Student: A methionine sits at the end of a helix in our target, a MerR family transcriptional regulator from Gluconobacter cerinus. How does the starting antibody Fv meet it?

Target: MTAKTLTIGELAKASATTPRTLRHFEALGLIKPSRSENGRRVYTLQTISTLARMFLLKRMGFSLAEIRPWN

Starting design: VH: QVQLLESGGKLVKPGGSLRLSCAASGFTSKFDLHIWIRQAPGKGLEWISYILQARGIKIYADSLMGRFTISRDNAKNSLYLQMNSLRTEDTAVYYCARKPLFSYDPSDDDDWSQHWGQGTLVTVSS VL: DIVMTQSPLSLPVTPGEPASISCRSSQSLSRKPGFLFLEWYLQKPGQSPQLLIYLVFFRSSGVPDRFSGSGSGTDFTLKISRVEAEDAGVYYCMQFFHDPHTFGGGTKVEIK

The predicted pose of the binder on its target:
């Protein structure tokens, strides 16, 4: 079963946000893109799950700093 | 592996009080919701309450009319439900559940994985 | 509170046939940023409930691909493409978009 991938524009639409916001989250390490066979930045459907959980945690009062990985 | 075990269910008279416990084994995080759900005999599931201790959030179903209090002891990894002014309608199997809201582990494919206890029976009868 | 209404209440199914269960919310579960916090659960006889589907569409780990979820707004559907004997039990939808969280009334799937 091949996982469906999304462009940044498709992900932005699916999550009702903007590519600018998604690139900001990527810069903070909160989401991680992959590369397609053509070298384009793509995201998996599991990225939607991650964004949903980030939204829920922010709604519950967690800051982005609190939900970023420590790495 | 997280495992949950409820205890404290027994027969009580209307108007009485009872405290249920839910002991968790295994890791829990500050991002977890800890939840009580009940099921009256032959009926559907009824959500009761959750606690998110890290933010001081406690939410209750309106049907409880302030009679129940959820709490958690993080050191003992235990969840509690204090039930007061019990009524015959409170007769049910009470489940505890853990709902993780976030995990950073990239190898964890089941981000919304939940754990449920086996339930403890509360009977309210004269 | 958001009321979750399921139909049918009882669904007898012949093994190998498809099944479809409907769940309707009294208010839209959509908002910016467009996430739908709706889940499907199965409670097999004598067992605790288990999560099948989260975020309307995604199967929980270990759930067979004959289960699929769909819907938006107020209308949601769980489909089983070919029912097997082990699929018998009561199916519940649940929203946690608003506090308090609420379950649907359940749909009992029986194998004929």
């Amino acid at each position: 079963m091949t996982a469906k991938t999304l462009t940044i524009g498709e992900l932005a639409k699916a999550s009702a946000t903007t590519p600018r916001t998604l690139r900001h989250f990527e810069a903070l390490g909160l989401i991680k893109p992959s590369r397609s066979e053509n070298g384009r930045r793509v995201y998996t459907l599991q990225t939607i799950s991650t964004l949903a959980r980030m939204f829920l945690l922010k709604r519950m009062g967690f800051s982005l700093a609190e939900i970023r990985p420590w790495n | 592996q997280v495992q949950l075990l409820e205890s404290g269910g027994k027969l009580v008279k209307p108007g009485g009080s009872l405290r249920l416990s839910c002991a968790a084994s295994g890791f829990t995080s500050k991002f977890d919701l800890h939840i009580w759900i009940r099921q009256a005999p032959g009926k559907g599931l009824e959500w009761i309450s959750y606690i998110l201790q890290a933010r001081g959030i406690k939410i209750y179903a309106d049907s409880l009319m302030g009679r129940f209090t959820i709490s958690r002891d993080n050191a003992k990894n235990s969840l509690y439900l204090q039930m007061n002014s019990l009524r015959t309608e409170d007769t049910a199997v009470y489940y505890c559940a853990r709902k993780p809201l976030f995990s950073y582990d990239p190898s964890d494919d089941d981000d919304w994985s939940q754990h449920w206890g086996q339930g403890t029976l509360v009977t309210v009868s004269s | 509170d958001i009321v979750m209404t399921q139909s049918p209440l009882s669904l007898p199914v012949t093994p190998g046939e498809p099944a479809s269960i409907s769940c309707r919310s009294s208010q839209s579960l959509s908002r910016k940023p467009g996430f739908l916090f709706l889940e499907w659960y199965l409670q097999k006889p004598g067992q605790s409930p288990q999560l099948l589907i989260y975020l309307v569409f995604f199967r929980s780990s270990g759930v067979p691909d004959r289960f699929s979820g769909s819907g938006s707004g107020t209308d949601f559907t769980l489909k089983i493409s070919r029912v097997e004997a082990e699929d018998a039990g009561v199916y519940y939808c649940m929203q946690f978009f608003h506090d308090p969280h609420t379950f649907g009334g359940g749909t009992k799937v029986e194998i004929k």

Tutor: Several heavy-chain side chains surround that residue, M60. All structures and binding outcomes here are computed predictions, not measurements. Binder residues carry HC or LC for heavy or light chain, and the rest belong to the target. Numbering runs sequentially along each chain.

Student: HC R55 lies against G61 and F62, hydrogen-bonds to the G61 backbone and forms a salt bridge with E66. Does the binder attach better after HC R55->I?

Tutor: No, it is predicted to attach less well. Isoleucine still touches F62 but makes neither polar link, which probably explains the loss.

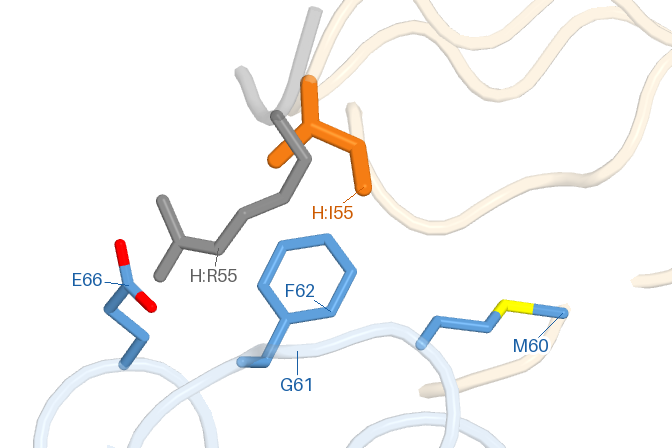
HC R55->I beside G61, F62 and E66, with the old side chain gray, the new one orange and target residues blue. Here and below, any dashes link polar atoms that lie close in one sampled model; the text counts only contacts that most of the models share.

Student: HC L33 touches M60, HC L52 touches M60 and F62, HC D111 pairs with R53, and LC L55 meets S49 and A52. With HC L33->K/HC L52->F/HC D111->N/LC L55->D, do we lose affinity?

Tutor: No, predicted affinity is kept, though a tie is not carried forward. HC K33 and HC N111 lose their contacts, while HC F52 keeps both. LC D55 hydrogen-bonds to S49 and, like LC E39, gains a salt bridge with R53, perhaps compensating.

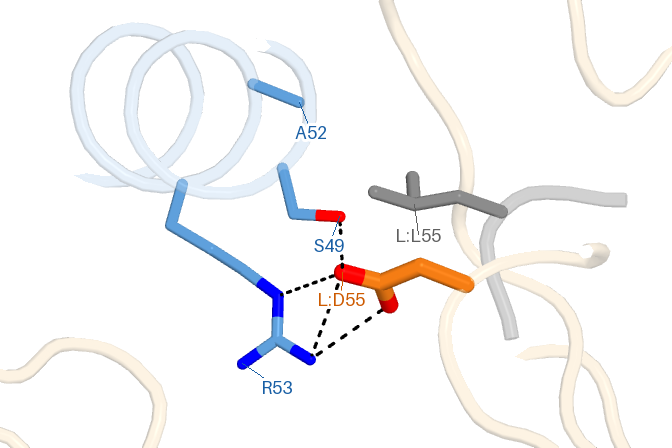
LC L55->D beside S49, A52 and R53.

Student: HC Y104 rests on I67, R68 and P69. Tell me plainly whether HC Y104->F helps or harms binding.

Tutor: Neither, really, in the prediction. Phenylalanine only grazes P69, suggesting that the tyrosine's contacts add little in this design.

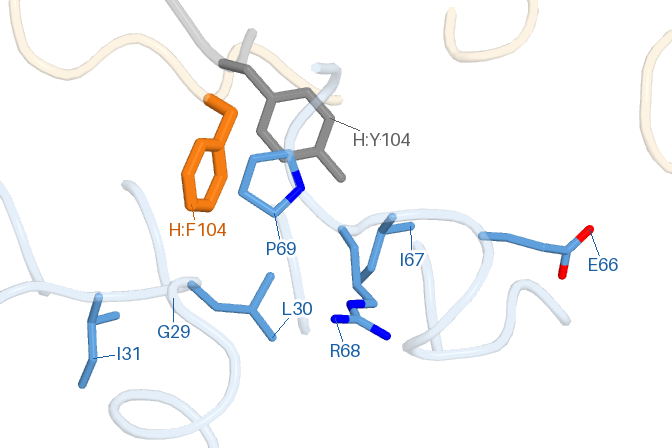
HC Y104->F beside I67, R68 and P69.

Student: Where does HC Y104->H, replacing that same ring, land relative to the best design so far?

Tutor: On par, as modelled. Histidine touches W70 instead, and HC D111 loses its salt bridge with R53. The position seems to tolerate different rings.

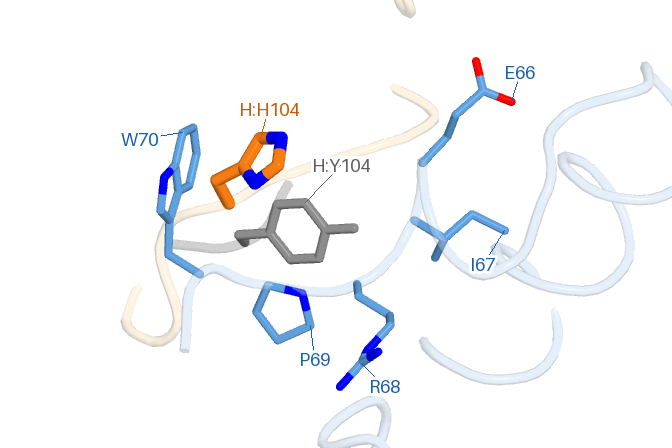
HC Y104->H beside I67, P69 and W70.

Student: HC K30 grazes F62 and E66, HC F31 meets L57, F62 and I67, and LC F58 touches L45. Does HC K30->R/HC F31->I/HC Y104->H/LC F58->P attach better?

Tutor: No, it is expected to attach about as before. HC I31 keeps only F62, HC H104 brushes P69 and W70, and the other two make no lasting contact. HC F102 gains R68, but the contacts hardly explain the tie.

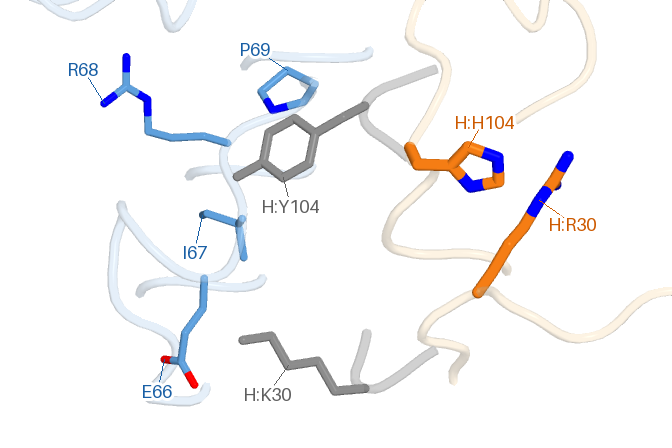
HC Y104->H/HC K30->R with E66, I67, R68 and P69.

Student: The backbone of LC F97 hydrogen-bonds to R59. If we make LC F97->A, do we lose affinity?

Tutor: No, computed affinity holds. Alanine only skims R59, so neither the ring nor that bond appears essential.

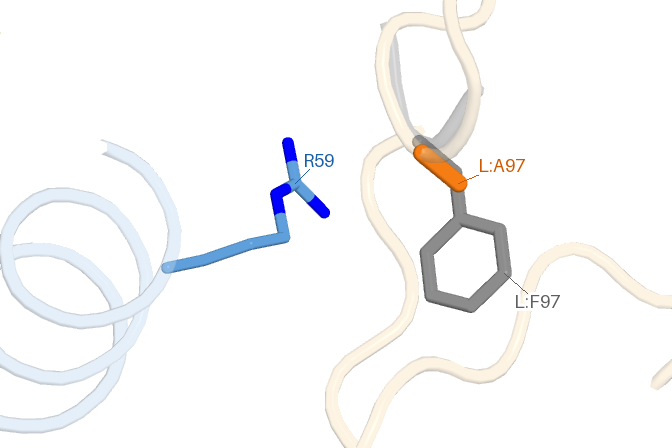
LC F97->A beside R59.

Student: HC L52 and HC R55 both meet F62, HC L101 contacts L56, L57 and M60, and HC D109 brushes Q46. Does HC L52->G/HC R55->A/HC L101->Y/HC D109->F help or harm?

Tutor: It harms predicted binding greatly, and no reliable bound arrangement emerges. Stripping two contacting side chains while enlarging another may spoil the fit, but no single replacement can be blamed.

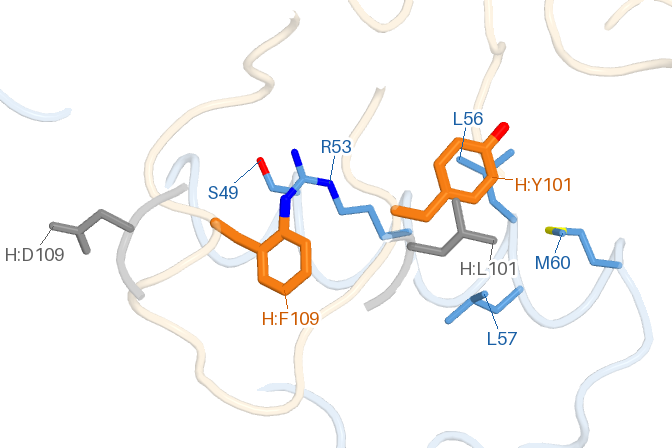
HC L101->Y/HC D109->F with S49, R53, L56, L57 and M60.

Student: HC R55 links to G61 and E66, and HC D110 has no stable contact. LC P33 touches A16 and F55, while LC F37 touches A52, F55 and L56. Where does HC R55->K/HC D110->G/LC P33->N/LC F37->Y land?

Tutor: Above the start in predicted binding, so all four carry forward. Lysine preserves arginine's links, the glycine backbone hydrogen-bonds to S49 and R53, and tyrosine bonds to the A52 backbone. Together these may outweigh asparagine's fainter contacts and a lost salt bridge between HC D111 and R53.

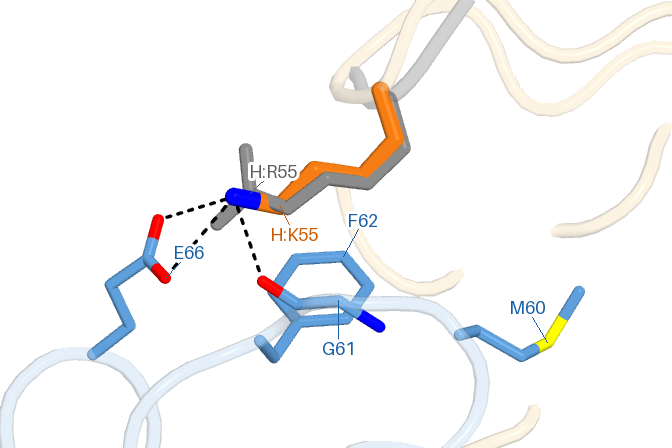
HC R55->K beside G61, F62 and E66.

Student: HC K55 now holds G61, F62 and E66. Does the binder attach better after HC K55->N?

Tutor: No, less well in the model. Asparagine makes no lasting contact, probably lacking the reach and positive charge that lysine and arginine share.

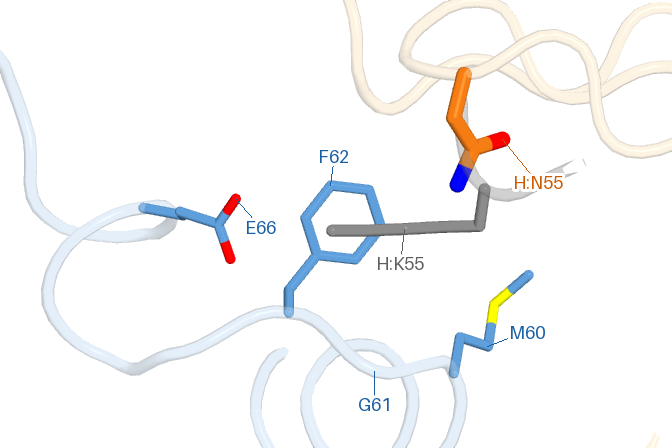
HC K55->N beside G61, F62 and E66.

Student: LC F58 now lies against L45 and I48. Do we lose affinity with LC F58->P alone?

Tutor: Yes, predicted affinity falls. Proline loses both contacts, so the ring seems useful here. The earlier tie involving this replacement may reflect its companions or the different background.

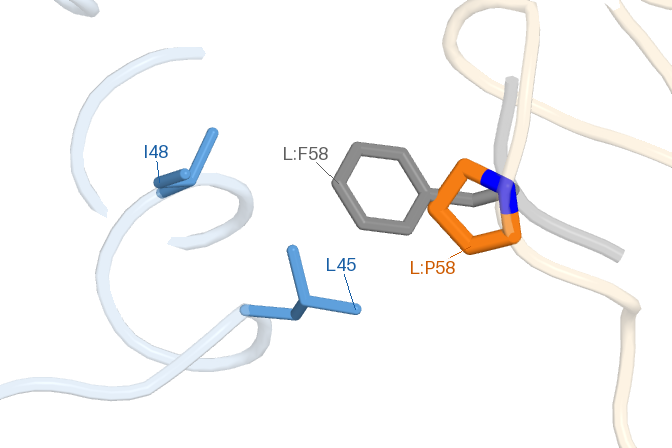
LC F58->P beside L45 and I48.

Student: HC K30 grazes F62 and E66, HC F31 meets L57 and F62, and the HC P100 backbone bonds to R53. Does HC K30->R/HC F31->Q/HC P100->L help or harm?

Tutor: Neither, by the prediction. Of those contacts, only glutamine's light touch on F62 survives. HC F102 gains F62 and LC F58 gains Q46 and S49, possibly offsetting the losses.

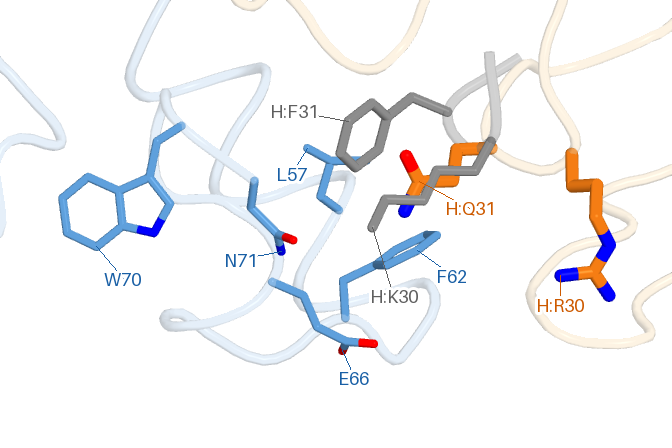
HC F31->Q/HC K30->R with L57, F62 and E66.

Student: HC L101 meets L56 and L57, framework residue LC Y54 brushes Q46 and S49, LC F96 touches L56, and LC F97 holds R59. Where does HC L101->V/LC Y54->W/LC F96->V/LC F97->Y land?

Tutor: Below the best design so far, as computed. HC V101 keeps its partners, LC W54 meets S49, and LC Y97 touches L56 and R59. LC V96 scarcely reaches L56, a possible cause that this variant does not isolate.

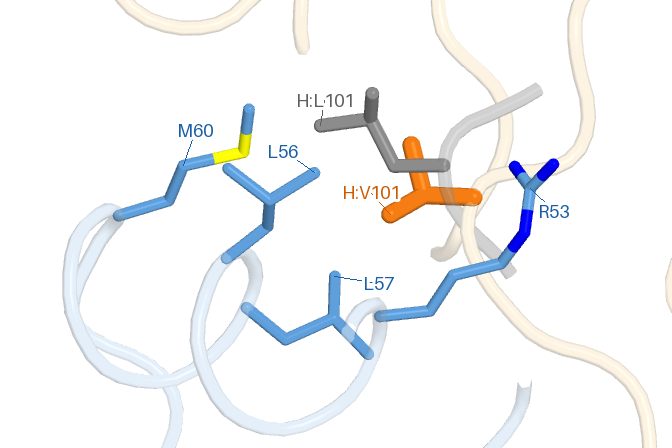
HC L101->V beside L56, L57 and M60.

Student: HC F102, in the third heavy-chain binding loop, touches L57 and I67. Does HC F102->W attach better?

Tutor: Yes, it is predicted to attach better, and it carries forward. Tryptophan keeps both partners, adds T50, R53 and M54, and hydrogen-bonds to the I67 backbone. Its larger ring probably fills the space better while supplying an NH donor that phenylalanine lacks.

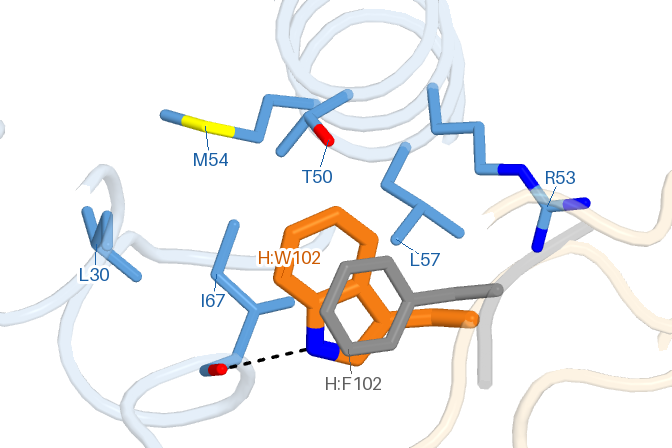
HC F102->W among T50, R53, M54, L57 and I67.

Student: HC K55 holds G61 and E66, HC L101 meets L56, L57 and M60, HC D111 grazes R53, and LC F96 touches L56. Do we lose affinity with HC K55->F/HC L101->F/HC D111->R/LC F96->D?

Tutor: Yes, predicted affinity falls sharply, leaving no trustworthy complex to inspect. Possible causes include losing the E66 pairing, crowding, positive charge near R53 and a carboxylate against hydrophobic L56.

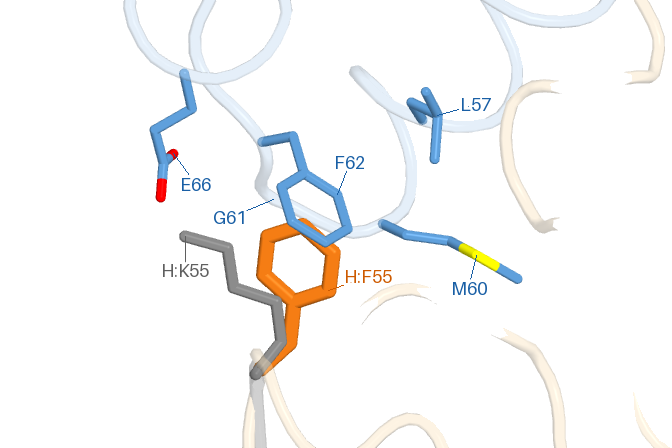
HC K55->F, laid onto the earlier design's pose, beside G61, F62 and E66.

Student: HC L33 touches M60, HC K55 holds G61 and E66, LC F96 meets L56, and LC F97 bonds to R59. Does HC L33->V/HC K55->T/LC F96->I/LC F97->I help or harm?

Tutor: It harms modelled binding. LC I97 keeps R59, but HC V33 and LC I96 only graze their partners, and threonine loses lysine's links. That last loss fits the earlier results at HC 55, although the others may contribute.

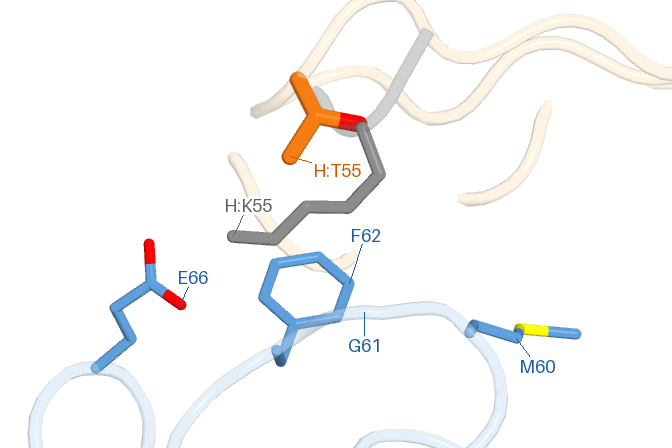
HC K55->T beside G61, F62 and E66.

Student: HC F31 meets L57 and F62, HC L52 meets M60 and F62, and LC F58 meets L45 and I48. Where does HC F31->H/HC L52->N/LC F58->Y land?

Tutor: Above the best design so far in predicted binding, so all three are kept. Each retains its partners, while histidine adds a hydrogen bond to the E66 backbone and HC Y104 gains one to the L30 backbone. These bonds may explain the gain, but the credit belongs to the set.

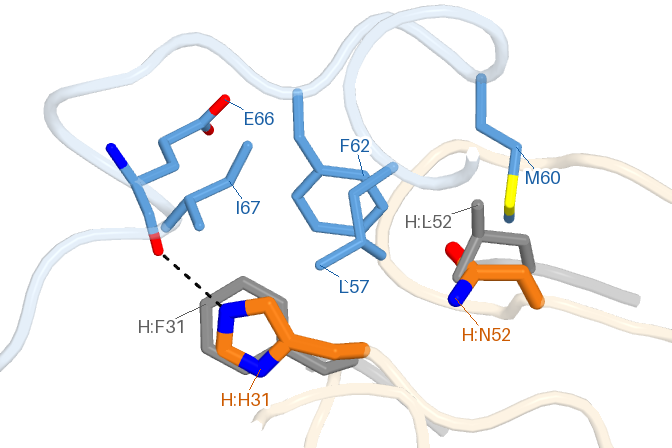
HC F31->H/HC L52->N with L57, M60, F62 and E66.

Student: Which design is best overall?

Tutor: That last variant, predicted to bind far better than the start, with a confidently modelled interface. It carries HC F31->H/HC L52->N/HC R55->K/HC F102->W/HC D110->G/LC P33->N/LC F37->Y/LC F58->Y.

Final design: VH: QVQLLESGGKLVKPGGSLRLSCAASGFTSKHDLHIWIRQAPGKGLEWISYINQAKGIKIYADSLMGRFTISRDNAKNSLYLQMNSLRTEDTAVYYCARKPLWSYDPSDDGDWSQHWGQGTLVTVSS VL: DIVMTQSPLSLPVTPGEPASISCRSSQSLSRKNGFLYLEWYLQKPGQSPQLLIYLVFYRSSGVPDRFSGSGSGTDFTLKISRVEAEDAGVYYCMQFFHDPHTFGGGTKVEIK

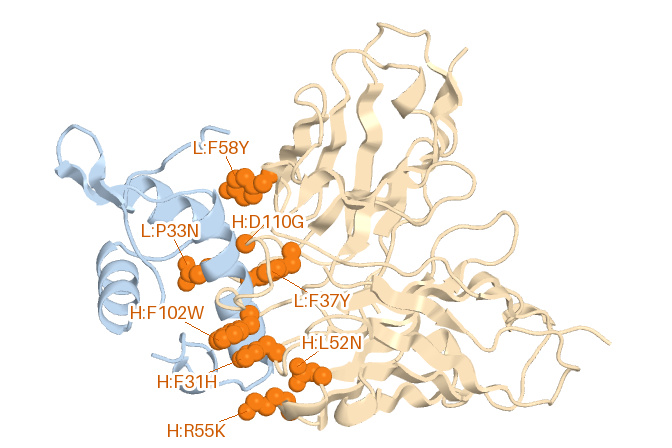
The final complex, with the target pale blue, the binder pale orange and side chains that differ from the start as orange spheres.

Student: What does this target want from a binder?

Tutor: The predictions favor hydrophobic packing supplemented by hydrogen bonds to the target's backbone. Single replacements give the clearest support for a long, positive side chain at HC 55 reaching G61 and E66, tryptophan at HC 102 against I67, and an aromatic ring at LC 58 over L45 and I48.

HC H31, HC N52, HC G110 and LC Y37 are favored only as members of groups. LC F35 and HC W112 pack broadly but are untested, while HC 104 and LC 97 tolerate some change. The predictions argue against short or uncharged residues at HC 55 and proline at LC 58. Less certainly, since these occur only in combinations, they disfavor bulky rings at HC 101 and losing the ring at LC 96.